Mutations in a 64-residue minibinder against a DUF1795 domain-containing protein

The target was a DUF1795 domain-containing protein from Paenibacillaceae.

Target sequence: MEHMDEKIIAMLQEQDEKKDEQGPEAQAEKTQEPDHKWAYDLQKSLIKIDGEMISFSERSLLDEKIRIPMPKSFTPMTSEMAALKYPSERRPTLIFTNSSASINLAINHTQNRLTDAEMEEFTAVMVQLLRKTQKLLQWHGDGVKEINGKPIGYCEFLTPAYNVNLYNFMFFTELDGKALLCTFNCTEDEMEDWRLVARGMMESLVIHNDQKGGEEE

Starting binder sequence: NTETKHGSLTVRTKENPDYARIRVYDEDGEEVAELIIPMKFVPGMLSDILPPYLDSLDEIVKER

Co-folded model of the target and the binder:
């Protein structure tokens, strides 16, 4: 019995557990900075988060194929910590973290073929994957946004961990005909501000494809 | 093709050739996850995307 049957279910994308069911804490907890923005503007050099001024700089990664802003204090995660926090042997190799390892950004350029025209469909597949394979406390949303003329899919959700809940913001787009996956996580206590940072990272992501995609004719 | 400790990966396209069905079973033969993925995404999903999430699902099933 060597072969395996593989079946795919397209899960109907039901009404996600929307903000109707989440409660209002995302709106109410940190109203003094900034107002009702969806994301921080990470082009600013300094951003005030939880009473601290955090300095941001742009990183050039994957042989300069992407640029993404993150705190200057973020450093590559050690192999020992990565194995503990990402137990899969297939974990991303490019992971940045803060000093306590409570806030992480993992970047994975996969072999999954993807074109910009397929982004809505791919996002729906990723949403179904996560909803079926992850232990979810809350689903905070998903969608596709056009950023600098390029579609980027995303989803946000809360998962349980040992003694803490984790906020997850995952975004993905096409790089050289394949899916680039970026996964941000932080603790629920950090979520109010760092959710806006994660969204800002997505909005500030720059892709340099090998094809001459930047030329307009 | 990928196999997990607590599940099996099954690909069937007979009903609709445009997508593949992926079923994961636990040790007792209970189906614990079923995904339908457009066939065009299957090669990359099998190699790069699905394995970490299937490993995560195995952890959840073990905890009960």
């Amino acid at each position: 019995m060597e072969h395996m049957d593989e079946k795919i279910i397209a899960m109907l994308q039901e009404q996600d557990e929307k903000k109707d069911e989440q409660g209002p804490e995302a709106q109410a907890e940190k109203t003094q900075e900034p107002d009702h923005k969806w994301a921080y503007d990470l082009q600013k050099s300094l951003i005030k988060i939880d009473g601290e001024m955090i300095s941001f700089s742009e990183r050039s990664l994957l042989d300069e194929k992407i640029r993404i802003p993150m705190p200057k204090s973020f450093t590559p995660m050690t192999s020992e910590m990565a194995a503990l926090k990402y137990p899969s042997e297939r974990r991303p190799t490019l992971i940045f973290t803060n000093s306590s390892a409570s806030i992480n950004l993992a970047i994975n350029h996969t072999q999954n073929r993807l074109t910009d025209a397929e982004m809505e469909e791919f996002t729906a597949v990723m949403v179904q994957l996560l909803r079926k394979t992850q232990k979810l406390l809350q689903w905070h949303g998903d969608g596709v946004k056009e950023i600098n003329g390029k579609p980027i899919g995303y989803c946000e959700f809360l998962t349980p961990a040992y003694n803490v809940n984790l906020y997850n913001f995952m975004f993905f787009t096409e790089l050289d005909g394949k899916a680039l996956l970026c996964t941000f996580n932080c603790t629920e206590d950090e979520m109010e501000d760092w959710r806006l940072v994660a969204r800002g990272m997505m909005e500030s992501l720059v892709i340099h494809n090998d094809q001459k995609g930047g030329e307009e004719e | 093709n990928t196999e997990t400790k607590h599940g099996s990966l099954t690909v069937r396209t007979k009903e609709n050739p445009d997508y593949a069905r992926i079923r994961v079973y636990d040790e007792d033969g209970e189906e614990v996850a079923e995904l339908i993925i457009p066939m065009k995404f299957v090669p990359g999903m099998l190699s790069d995307i699905l394995p970490p999430y299937l490993d995560s699902l195995d952890e959840i099933v073990k905890e009960r």

Every structure and every effect on binding described here was predicted by computation rather than measured.

Round 1 introduced Leu35→Arg and Ile49→Met into the starting binder. Leu35, in the fourth strand, had rested against target Gln128, Leu129 and Lys132, and Ile49, in the helix, against target Asn112, Phe122 and Met126. With both mutations made, binding was predicted to be poorer, and the starting sequence remained the working design. The variant could not be placed reliably on the target. A charge beside target Leu129 or a poorer fit at binder position 49 could have been responsible.

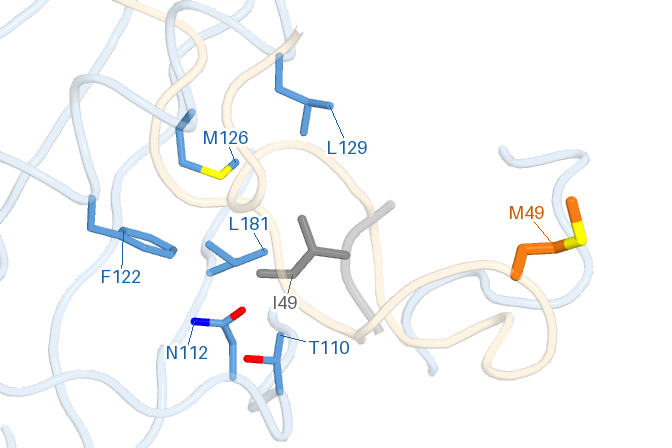
Ile49→Met, laid onto the earlier pose near target Phe122, Met126 and Leu181, with the old side chain gray, the new one orange and target residues blue. In every panel, a dashed line is a polar contact in that particular model; the discussion ignores those that don't recur across predictions.

Round 2 combined Leu9→Phe in the second strand with Asp48→Asn in the helix. Leu9 had no lasting target contact, whereas Asp48 touched target Thr110 and Gln111 and hydrogen-bonded to the latter's backbone. As modelled, the pair probably left the binder binding less tightly, and it was dropped. No dependable pose emerged. The amide may have been a weaker hydrogen-bond acceptor than the carboxylate, although Phe9 could also have contributed.

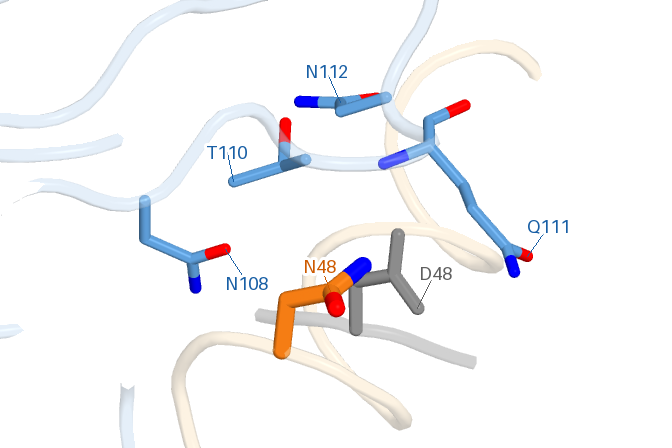
Asp48→Asn with target Asn108, Thr110, Gln111 and Asn112.

Round 3 tested Lys40→Leu in the helix, where the lysine lay against target Glu118 and formed salt bridges with both Glu118 and Glu121. According to the prediction, the variant bound worse than the working design and was not kept. Its placement was uncertain, but the likely cost was exchanging a positive charge for a nonpolar group beside acidic residues.

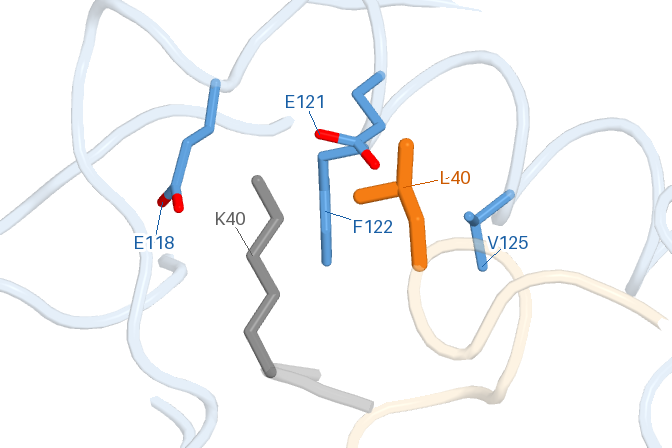
Lys40→Leu, laid onto the earlier pose, with target Glu118, Glu121, Phe122 and Val125.

Round 4 made Arg12→Leu at a second-strand position without persistent target contact. With this mutation, binding was expected to be comparable, and the working design was unchanged. The pose moved, but Leu12 also stayed clear of the target, which probably explained the neutral result.

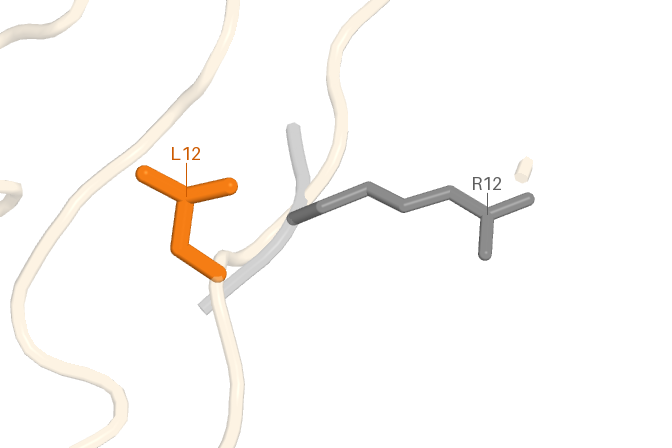
Arg12→Leu, with the old binder laid onto the new pose and no target residue close enough to draw.

Round 5 tested Tyr53→Leu in the helix, where the tyrosine contacted target Leu129, Leu130 and Gln134. In the model, the mutation probably left the binder binding more tightly, and the variant became the working design. In a shifted pose, Leu53 kept both leucine contacts and made a backbone hydrogen bond to target Gln134, while binder Ile60 lost its contact with that glutamine. A smaller, wholly nonpolar side chain may have fitted this part of the target helix better.

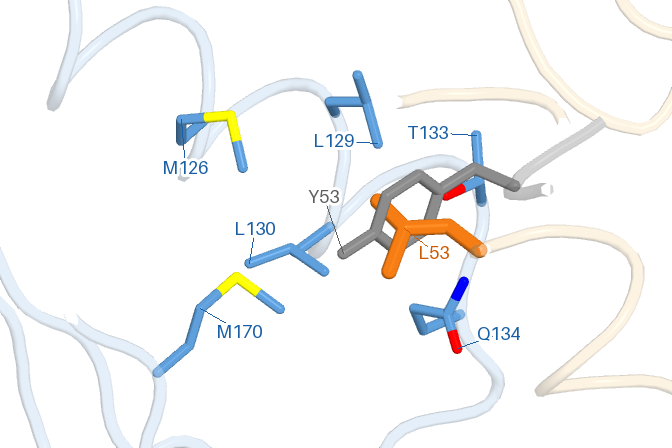
Tyr53→Leu with target Leu129, Leu130, Thr133 and Gln134.

Round 6 made Asp48→Leu, replacing the residue that touched target Thr110 and bonded to the Gln111 backbone. According to the prediction, the variant bound far worse than the working design, and it was discarded. It had no reliable pose. A leucine side chain cannot form hydrogen bonds, which suggested that this target loop needed a polar partner.

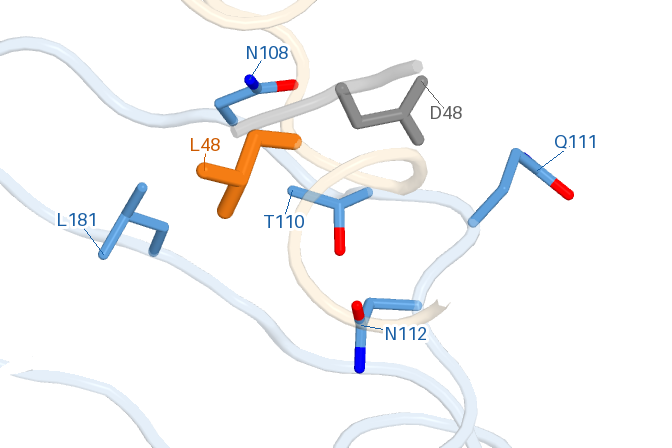
Asp48→Leu, laid onto the earlier pose, with target Thr110, Gln111 and Asn112.

Round 7 paired Ala33→Gly with Glu34→Asp in the fourth strand. Ala33 had only grazed target Lys132 and Thr133, and Glu34 had made a backbone hydrogen bond to Lys132. With both changes, binding was predicted to be poorer, so neither was retained. The variant's contacts could not be established. Glycine and aspartate are both poor strand formers, and either might have loosened the strand.

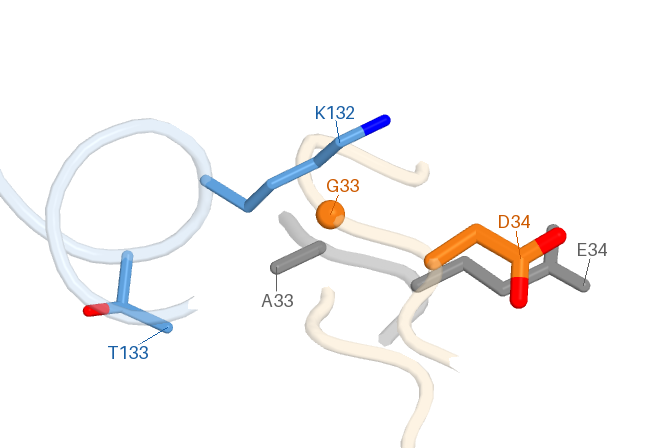
Glu34→Asp and Ala33→Gly with target Lys132 and Thr133.

Round 8 combined Lys40→Thr and Phe41→Tyr in the helix. Lys40 had been paired with target Glu118 and Glu121, and Phe41 had lain against those glutamates, Phe122 and Val125. By the computation, the pair probably left the binder binding much less tightly, and it was rejected. No trustworthy pose was obtained. Loss of the salt bridges and burial of a hydroxyl group were both plausible causes, and could not be separated.

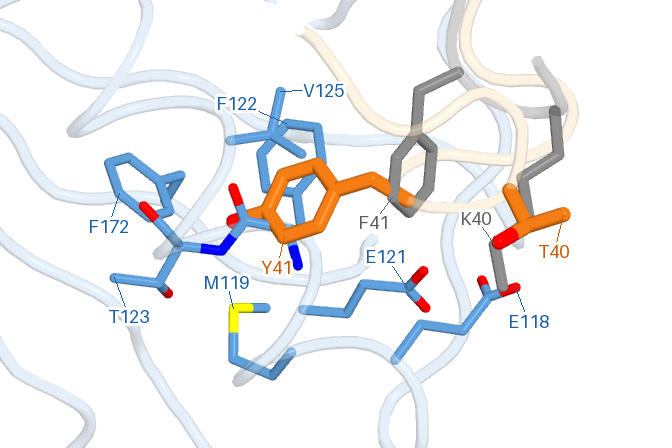
Phe41→Tyr and Lys40→Thr, laid onto the earlier pose, with target Glu118, Glu121, Phe122 and Val125.

Round 9 tested Ile49→Tyr at the helix position that met target Asn112, Phe122 and Met126. The prediction had this variant binding worse than the working design, so isoleucine stayed. The complex was too uncertain to assign contacts, but the large, polar-tipped ring may have fitted poorly into a mostly nonpolar site suited to a compact, branched residue.

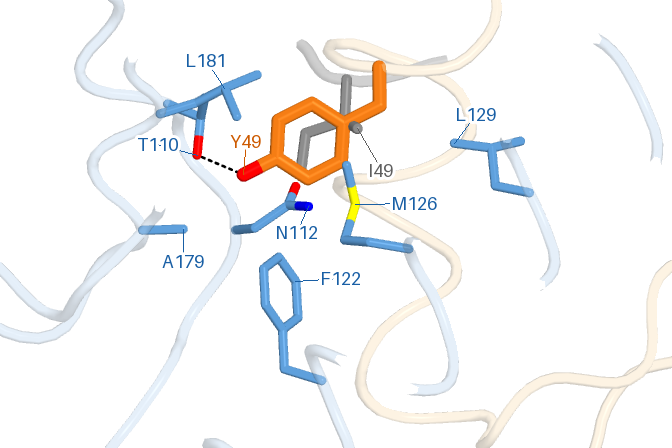
Ile49→Tyr with target Asn112, Phe122, Met126 and Leu181.

Round 10 introduced Phe41→Asn and Leu53→Phe. Phe41 had contacted target Glu118, Glu121, Phe122 and Val125, and Leu53 had contacted target Leu129, Leu130 and Gln134. With these mutations, binding was expected to be far poorer, and both were set aside. The binder's position could not be settled. Asparagine presumably removed nonpolar surface at one site, while phenylalanine may have crowded the other.

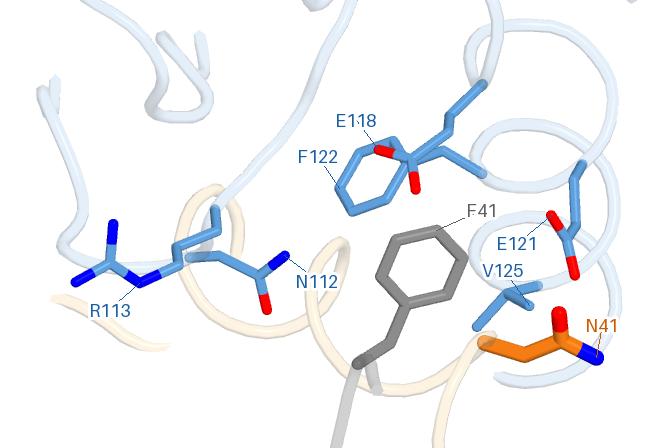
Phe41→Asn, laid onto the earlier pose, with target Glu118, Glu121, Phe122 and Val125.

Round 11 made Lys40→Asn at the residue bridging target Glu118 and Glu121. As modelled, this probably left the binder binding far less tightly, and lysine was kept. Again there was no dependable pose. Since a neutral polar residue had failed as leucine had, the lysine's charge and reach appeared to be what mattered.

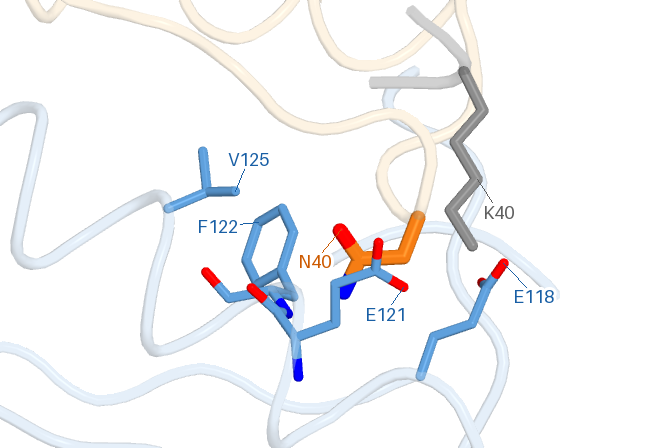
Lys40→Asn, laid onto the earlier pose, with target Glu118, Glu121, Phe122 and Val125.

Round 12 tested Val11→Met in the second strand, where the valine made no consistent target contact. According to the prediction, the variant bound better than the working design and replaced it. Binder Met11 did not engage the target either, so the contacts did not explain the gain.

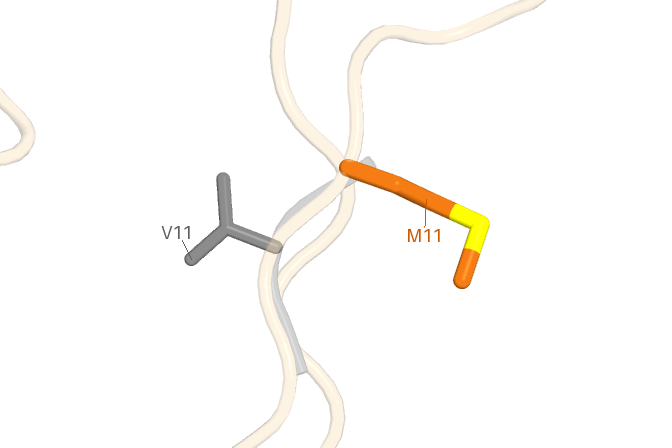
Val11→Met, with the old binder laid onto the new pose and no target residue close enough to draw.

Round 13 combined the helix mutations Asp48→Glu and Ile60→Phe. Asp48 had touched target Thr110 and Gln111 and bonded to the Gln111 backbone, while Ile60 by then rested on target Pro160. With both made, binding was predicted to be far better, and the variant became the working design. Glu48 kept the aspartate's contacts and added a hydrogen bond to target Asn112, and Phe60 lay against target Lys135.

The pose also shifted. Binder Ile37 reached target Leu129, binder Leu53 reached target Thr133, and binder Leu57 formed a backbone-to-backbone hydrogen bond with that threonine. In exchange, binder Lys40 no longer pressed against target Glu118, although their salt bridge survived, binder Leu50 left target Leu129, and Leu53 lost its bond to target Gln134. The longer acid, the broader ring or both may have seated the helix better, but neither mutation was tested alone.

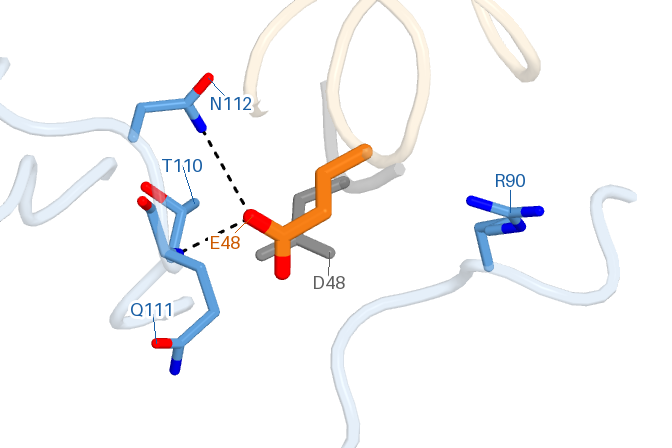
Asp48→Glu with target Arg90, Thr110, Gln111 and Asn112.

Round 14 introduced Tyr19→Val and Arg21→Ile in the third strand, where neither residue had a lasting target contact. By the computation, the pair probably left the binder binding much less tightly, and it was dropped. The new residues were likewise out of contact, and binder Glu48 lost its hydrogen bond to target Asn112. That small change did not readily account for so large an effect, which may have arisen within the binder's own sheet.

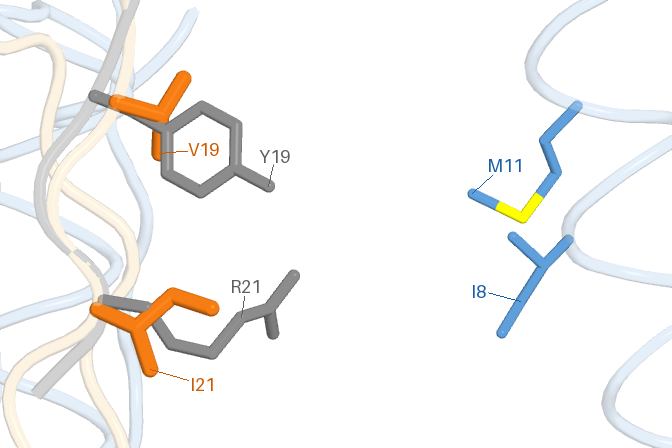
Tyr19→Val and Arg21→Ile with target Ile8 and target Met11.

Round 15 paired Pro17→Leu, at a loop position without stable target contact, with Phe41→Ile, where the ring met target Glu118, Glu121, Phe122 and Val125. According to the prediction, the variant bound far worse than the working design and was discarded. Ile41 reached only target Val125. Binder Met45 gained a contact with target Leu129, and binder Glu48 lost its bond to target Asn112. The smaller footprint at position 41 was a likely cause, although removing the proline could also have mattered.

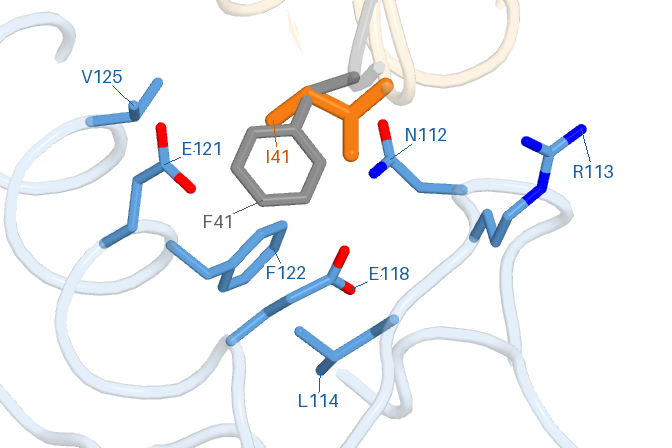
Phe41→Ile with target Glu118, Glu121, Phe122 and Val125.

Round 16 combined Tyr19→Phe and Glu34→Arg. Tyr19 had no regular target partner, and Glu34 had its backbone hydrogen bond to target Lys132. With both changes, binding was expected to be comparable, and the working design stood. Arg34 only brushed target Gln128 and Lys132, and the bond between binder Glu48 and target Asn112 again disappeared. Neither hydrogen bond therefore seemed essential.

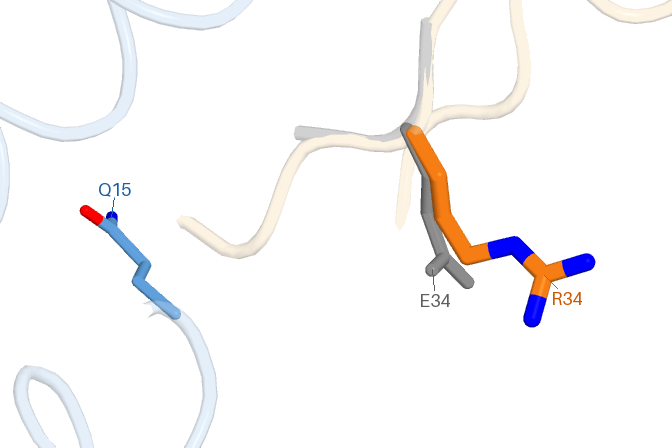
Glu34→Arg with target Gln15.

Round 17 tested Leu53→Tyr, restoring the starting residue where leucine now touched target Leu129, Leu130 and Thr133. In the model, this probably left the binder binding far less tightly, and leucine was retained. Tyr53 kept both leucine contacts but met target Gln134 and Met170 instead of Thr133. As the pose moved, binder Ile49 gained target Phe122, but binder Ile37 lost target Leu129, and binder Glu48 and Leu57 lost their respective hydrogen bonds to target Asn112 and Thr133. In line with round 5, the bulkier ring appeared to hold the helix in a less favorable position.

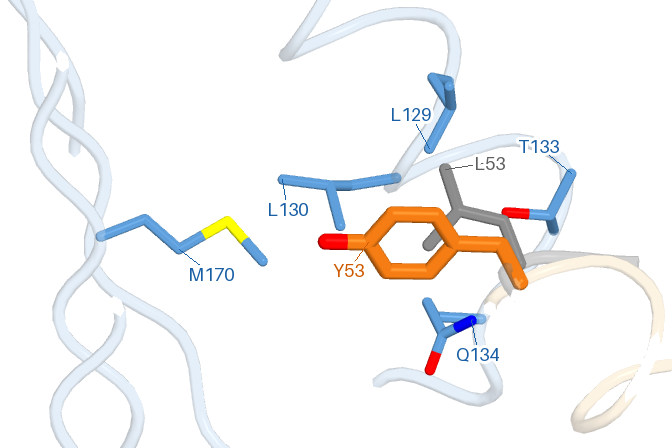
Leu53→Tyr with target Leu129, Leu130, Thr133, Gln134 and Met170.

Round 18 made Glu34→Leu at the strand residue whose backbone bonded to target Lys132. According to the prediction, the variant bound about as well as the working design, and it was not adopted. Leu34 preserved the bond, presumably because it did not depend on the side chain. Binder Ile49 gained a contact with target Phe122, and binder Glu48 lost its bond to target Asn112, with no evident net effect.

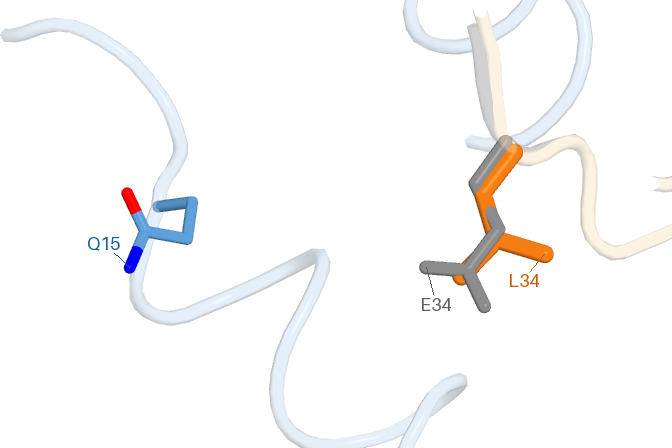
Glu34→Leu with target Gln15.

The best design overall was the one from round 13, carrying Val11→Met, Asp48→Glu, Tyr53→Leu and Ile60→Phe. It was predicted to bind far better than the starting binder, and its interface was modelled with confidence.

Final binder sequence: NTETKHGSLTMRTKENPDYARIRVYDEDGEEVAELIIPMKFVPGMLSEILPPLLDSLDEFVKER

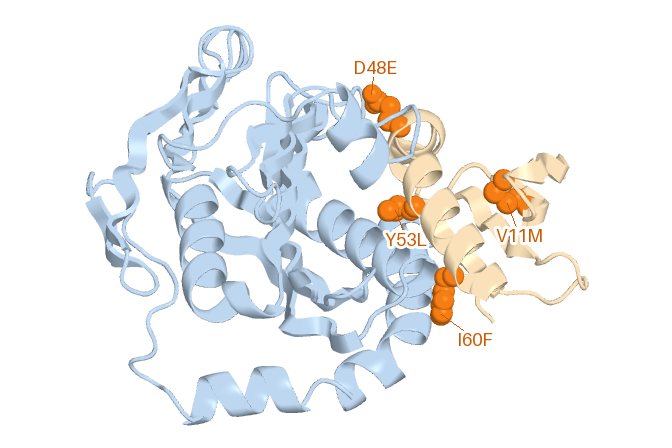
The whole final complex, with the target pale blue, the binder pale orange and side chains that differ from the start as orange spheres.

Taken together, the predictions favored a binder that covered the target helix from Phe122 to Thr133 with closely sized nonpolar side chains. These were an aromatic Phe41 against target Phe122 and Val125, a branched Ile49 against target Met126 and Leu181, and a compact Leu53 against target Leu129, Leu130 and Thr133, flanked by binder Leu35, Ile37, Pro38 and Met45. Around this core, they favored a positive Lys40 facing target Glu118 and Glu121, and an acid at binder position 48 facing the target loop from Thr110 to Asn112. Glu48 was favored jointly with Phe60, which lay against target Lys135.

The predictions argued against neutral residues at binder position 40, leucine at 48 and tyrosine at 49 or 53. Every replacement of Phe41 also fared badly, though always alongside another mutation. Binder positions 12 and 34 tolerated leucine, but the sheet was not freely changeable even away from the target: the predictions favored Met11 and disfavored replacing Tyr19 and Arg21 together with valine and isoleucine.